Q: The target is a DUF7041 domain-containing protein from Entelegynae: MEEVSEVKIPAFTPSDPSMWFTMLESTFEIAVPKPITTFRTKYNHCFVSLPSETAMSVRDIIISPEKTDPYAQLKSEIISRCGENKTQELLVGEQHLDR

The starting binder is a nanobody, numbered sequentially along its chain: QVQLVESGGGLVQAGGSLRLSCAASGYTSSTLIYGWFRQAPGKEREGVAAMILHLDLPLYADSVKGRFTISRDKGKNTVYLQMDSLKPEDTATYYCAALTSIGGLKGYDQWGQGTQVTVSS

A: All structures and binding effects here are model predictions, not experimental findings.

Q: Is the first trial, Gly103Arg, Leu105Ile and Gly107Arg together in CDR3, neutral for binding?

A: No, it is predicted to be highly detrimental, with no reliable bound arrangement. Originally, both glycine backbones hydrogen-bond to target Arg40, and Leu105 rests on target Phe39. Bulky positive side chains may clash with or repel Arg40, but no single edit can be blamed.

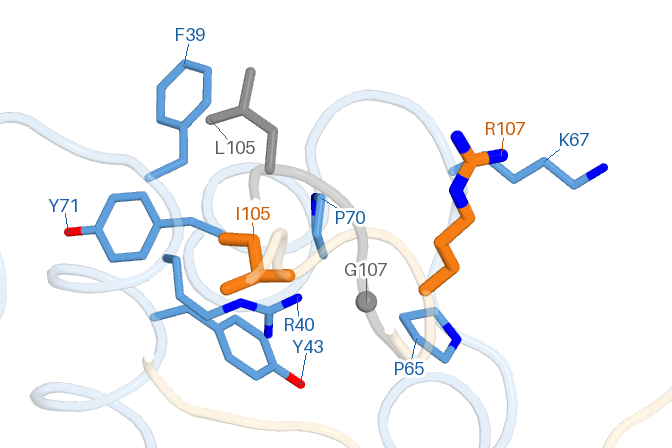
Leu105Ile and Gly107Arg are overlaid on the earlier pose near target Phe39, Arg40 and Tyr43, with old side chains gray, new ones orange and target residues blue. In every panel, a dashed line is a polar contact in that particular model; a bond that most other predictions lack is treated as absent in the text.

Q: Does the Leu105Asp variant bind more tightly than the baseline?

A: Yes, much more tightly in the prediction, and it becomes the baseline. Aspartate keeps leucine's contact with target Phe39, while a backbone hydrogen bond to target Arg40 shifts from binder Gly103 to Thr100. Negative charge may suit Arg40's surroundings, though no new salt bridge appears and the contacts hardly explain so large a gain.

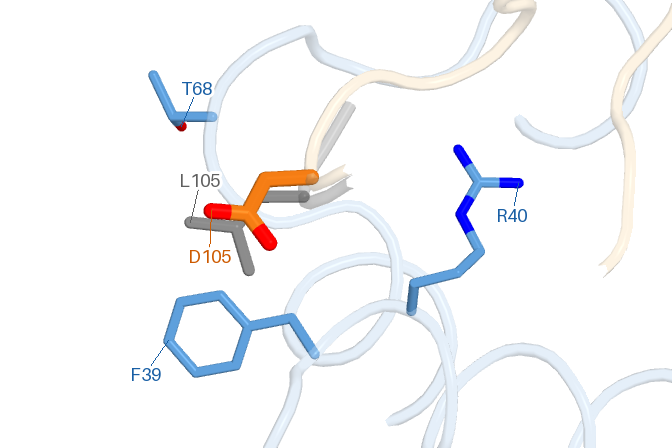
Leu105Asp is shown with target Phe39, Arg40 and Thr68.

Q: Tell me whether Tyr108His leaves binding better or worse.

A: Far worse, as modelled. This CDR3 tyrosine hydrogen-bonds to the backbone of target Ile62 and lies against Ile63 and Pro65. Histidine yields no dependable pose, perhaps because it is too short to supply both the bond and the packing.

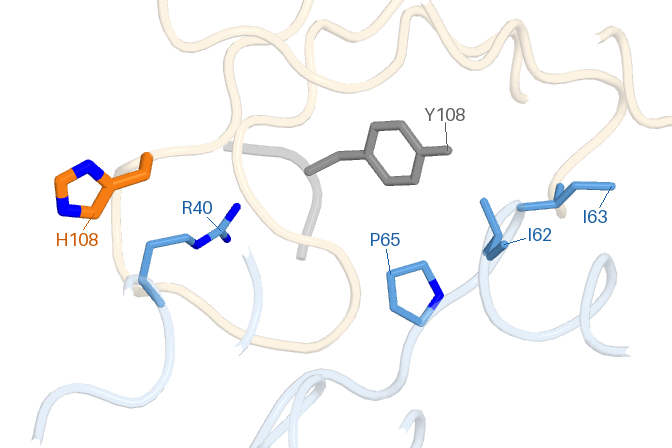
Tyr108His is overlaid on the earlier pose beside target Ile62, Ile63 and Pro65.

Q: Is combining Leu99Met, Gly107Pro and Asp109Asn in CDR3 neutral?

A: No, it is predicted to be beneficial, and all three enter the baseline. Methionine keeps target Tyr43 and exchanges Arg40 for Phe47. Proline retains glycine's backbone bond to target Arg40 and adds contact with Phe39, Tyr43, Pro65 and Pro70. Position 109 only grazes Arg40 either way. Better nonpolar packing is plausible, but this trial cannot divide the credit.

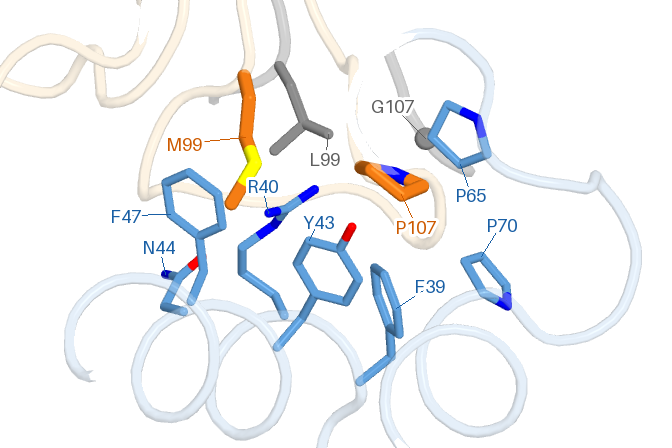
Gly107Pro and Leu99Met are shown among target Phe39, Tyr43, Phe47, Pro65 and Pro70.

Q: Does Leu59Arg, in CDR2, tighten binding?

A: No, predicted binding is far weaker. Binder Leu59 nestles among target Met56, Arg59, Ile62 and Ile63, whereas the variant finds no convincing placement. A positive charge probably fits poorly in a greasy patch beside another arginine.

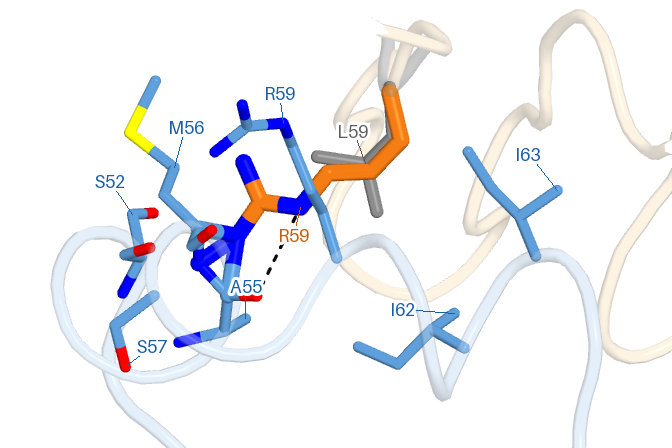
Leu59Arg is shown with target Met56, Arg59, Ile62 and Ile63.

Q: Is binding better or worse with the reversion Pro107Gly?

A: Much worse, by prediction. Glycine keeps the backbone bond to target Arg40 but gives up the ring's contacts with Phe39, Tyr43, Pro65 and Pro70. Binder Met99 also loses target Phe47. This isolates proline's value in the baseline, which likely comes from filling that pocket and stiffening the loop.

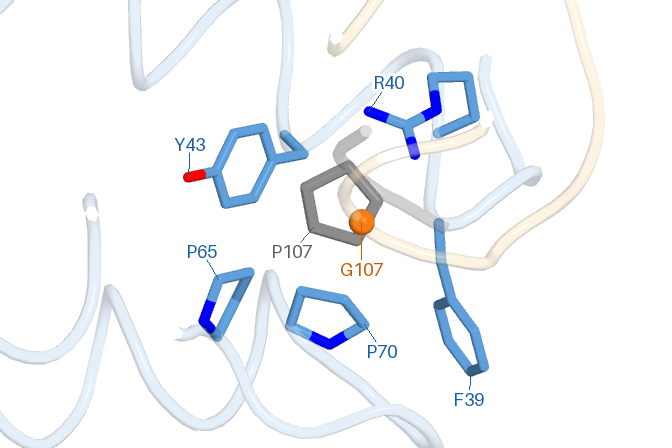
Pro107Gly is shown with target Phe39, Arg40, Tyr43, Pro65 and Pro70.

Q: Is Ile33Ala, in CDR1, a neutral change?

A: No, it is computed to help and is carried forward. Alanine still touches target Phe47. Binder Leu32 gains target Asn44, binder Leu55 gains target Pro51, and binder His54 adds a hydrogen bond to the backbone of target Leu50. The smaller side chain may let the neighboring loops settle closer.

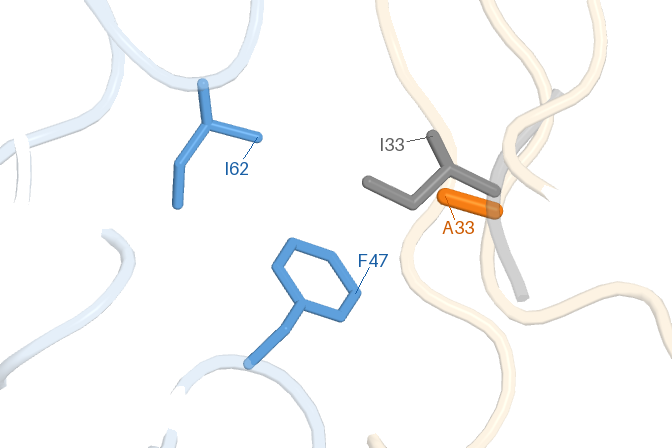
Ile33Ala is shown with target Phe47 and Ile62.

Q: Do His54Thr, Leu57Tyr and Gly104Glu together give tighter binding?

A: No, modelled binding is much weaker, with no trustworthy pose. In the baseline's CDR2, His54 bonds to the backbone of target Val48 and Leu50, and Leu57 covers target Ser52 and Met56. Gly104 merely brushes target Phe39 and Arg40. Threonine may fall short of histidine's partners, but the edits' effects cannot be separated.

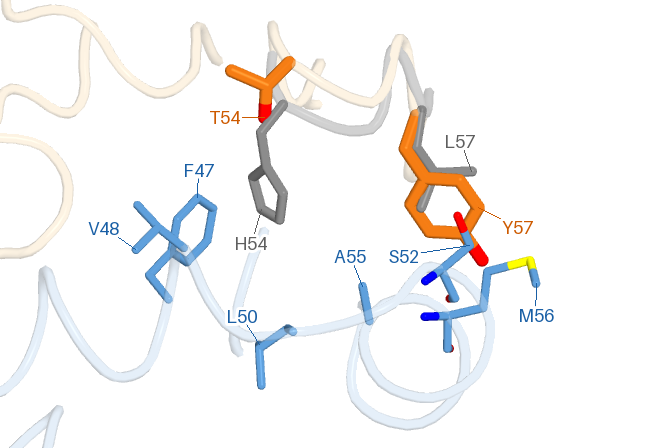
Leu57Tyr and His54Thr are overlaid on the earlier pose near target Val48, Leu50, Ser52 and Met56.

Q: Tell me whether Thr31Ile, in CDR1, makes binding better or worse.

A: Worse, in the prediction. Neither residue touches the target consistently, so direct contacts offer no explanation. The effect may be indirect: CDR3's backbone bonds to target Arg40 rearrange, binder Ser101 loses its bond to target Asn44, and binder Pro107 leaves target Phe39.

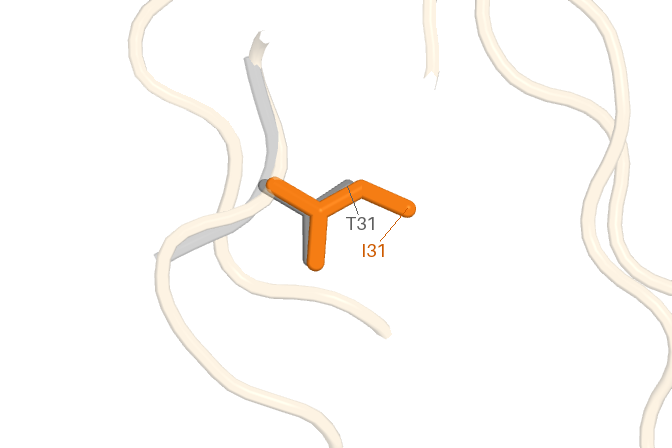
Thr31Ile is shown with no target residue close enough to draw.

Q: Is Ile102Leu neutral?

A: Yes, it is predicted to be about neutral, so the baseline stands. Both of these similar side chains only skim target Arg40, suggesting that this CDR3 position contributes little directly.

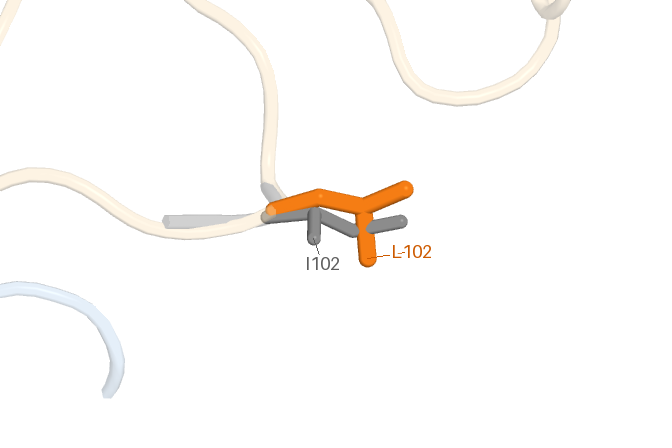
Ile102Leu is shown with no target residue near enough to include.

Q: Does the Ile52Tyr variant bind more tightly?

A: No, less tightly as computed. Isoleucine in CDR2 sits against target Phe47 and Ile62. Tyrosine keeps Phe47, trades Ile62 for Ala55, and hydrogen-bonds to the backbone of Phe47 and Leu50. However, binder His54 loses its hold on target Val48 and Leu50, so the larger ring seems to gain its bonds at a neighbor's expense.

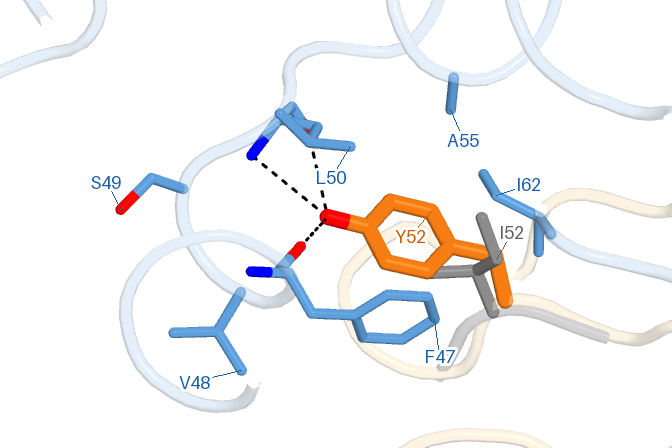
Ile52Tyr is shown with target Phe47, Val48, Leu50, Ala55 and Ile62.

Q: Do Leu57Phe, Gly103Glu and Gly104Ala leave binding better or worse?

A: Worse, according to the model. Phenylalanine meets target Ser52 and Met56 just as leucine does, and positions 103 and 104 stay at the fringe near target Arg40. The contacts do not explain the decline. Losing flexible glycines could matter, as could the bulkier ring.

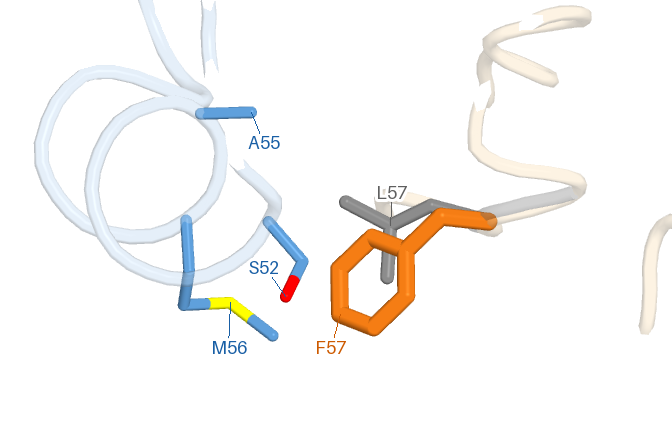
Leu57Phe is shown with target Ser52, Ala55 and Met56.

Q: Is Pro107Phe a neutral change?

A: No, it is expected to be detrimental. Phenylalanine keeps target Tyr43, Pro65 and Pro70 and reaches Ile61 and Gln73, but loses Phe39 and the backbone bond to Arg40. Proline's compact shape and backbone geometry apparently matter more than hydrophobic bulk.

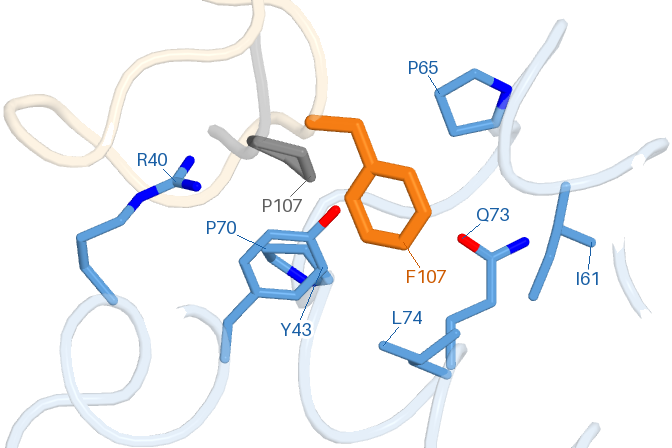
Pro107Phe is shown with target Arg40, Tyr43, Ile61, Pro65, Pro70 and Gln73.

Q: Does Tyr108Glu bind more tightly than the baseline?

A: No, far less tightly in the prediction, and its placement is uncertain. Glutamate, like histidine, probably cannot both cover target Pro65 and donate tyrosine's hydrogen bond to the backbone of target Ile62.

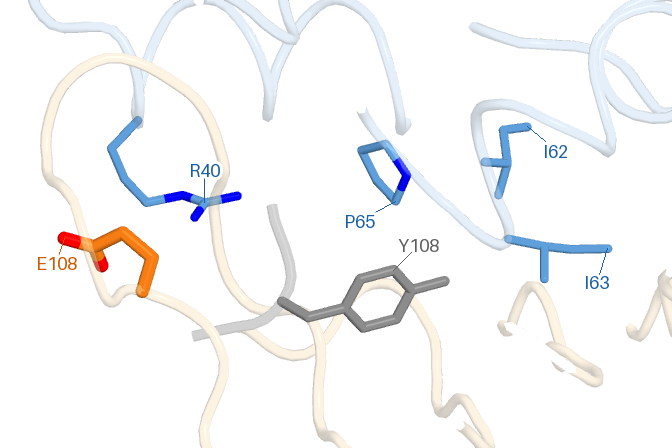
Tyr108Glu is overlaid on the earlier pose beside target Ile62, Ile63 and Pro65.

Q: Tell me whether Leu59Tyr leaves binding better or worse.

A: Far worse, as predicted, with no well-defined complex. Leucine's site among target Met56, Arg59, Ile62 and Ile63 may be too tight for a rigid ring with a polar tip. Since arginine also fares badly, size as well as polarity could matter.

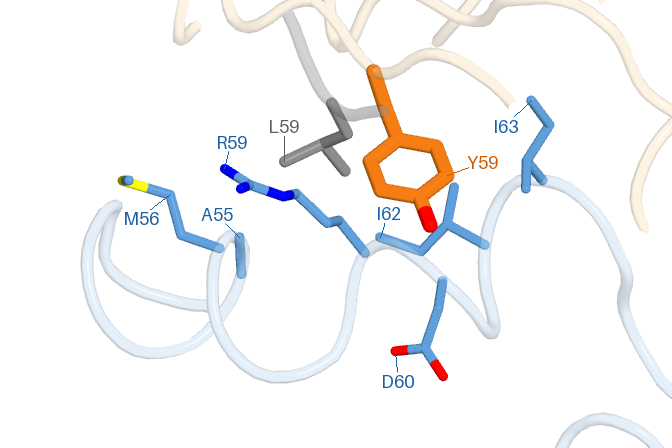
Leu59Tyr is shown with target Met56, Arg59, Ile62 and Ile63.

Q: Is Leu59Met neutral?

A: Yes, computed binding is about equal, and the baseline keeps leucine. Methionine preserves all of leucine's contacts and adds target Ala55, consistent with a site that accepts medium-sized nonpolar side chains.

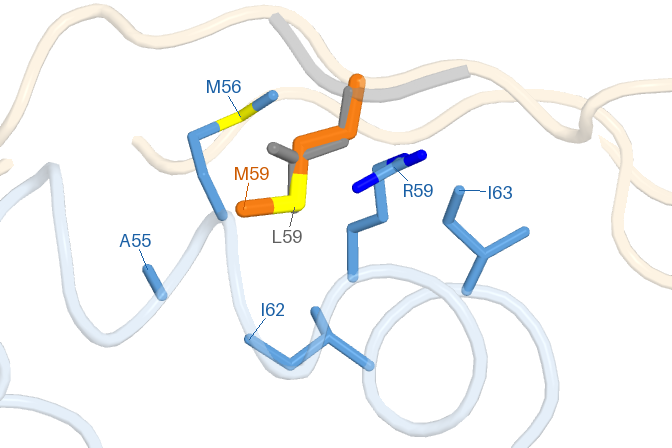
Leu59Met is shown with target Ala55, Met56, Arg59, Ile62 and Ile63.

Q: Which design is best overall?

A: The one carrying Ile33Ala, Leu99Met, Leu105Asp, Gly107Pro and Asp109Asn. It has a confidently modelled interface and is predicted to bind far better than the start: QVQLVESGGGLVQAGGSLRLSCAASGYTSSTLAYGWFRQAPGKEREGVAAMILHLDLPLYADSVKGRFTISRDKGKNTVYLQMDSLKPEDTATYYCAAMTSIGGDKPYNQWGQGTQVTVSS

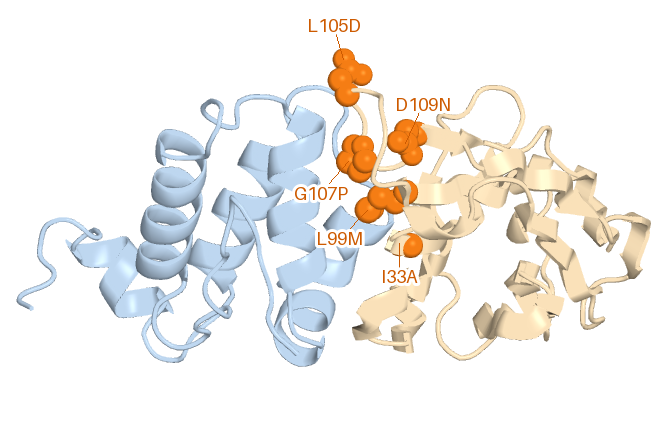
The final complex shows the target in pale blue, the binder in pale orange and side chains changed from the start as orange spheres.

Q: What does this target want from a binder?

A: The predictions favor a CDR3 whose backbone hydrogen-bonds to target Arg40 and Asn44, with compact Pro107 among target Phe39, Tyr43, Pro65 and Pro70, and Tyr108 reaching the backbone of target Ile62. They prefer aspartate to leucine at binder position 105. Binder Met99 covers target Tyr43 and Phe47, though its separate benefit is untested.

In CDR1 and CDR2, they favor small Ala33 and aliphatic Ile52 against target Phe47, leaving His54 room to bond to the target backbone. Binder position 59 suits leucine or methionine, while framework Asp62 forms a salt bridge with target Arg59.

They disfavor arginine or tyrosine at binder position 59, tyrosine at 52, isoleucine at 31, glycine or phenylalanine at 107, and histidine or glutamate at 108. Adding arginines near target Arg40 or aromatic rings at binder position 57 also looks unfavorable, though that evidence comes only from combined edits.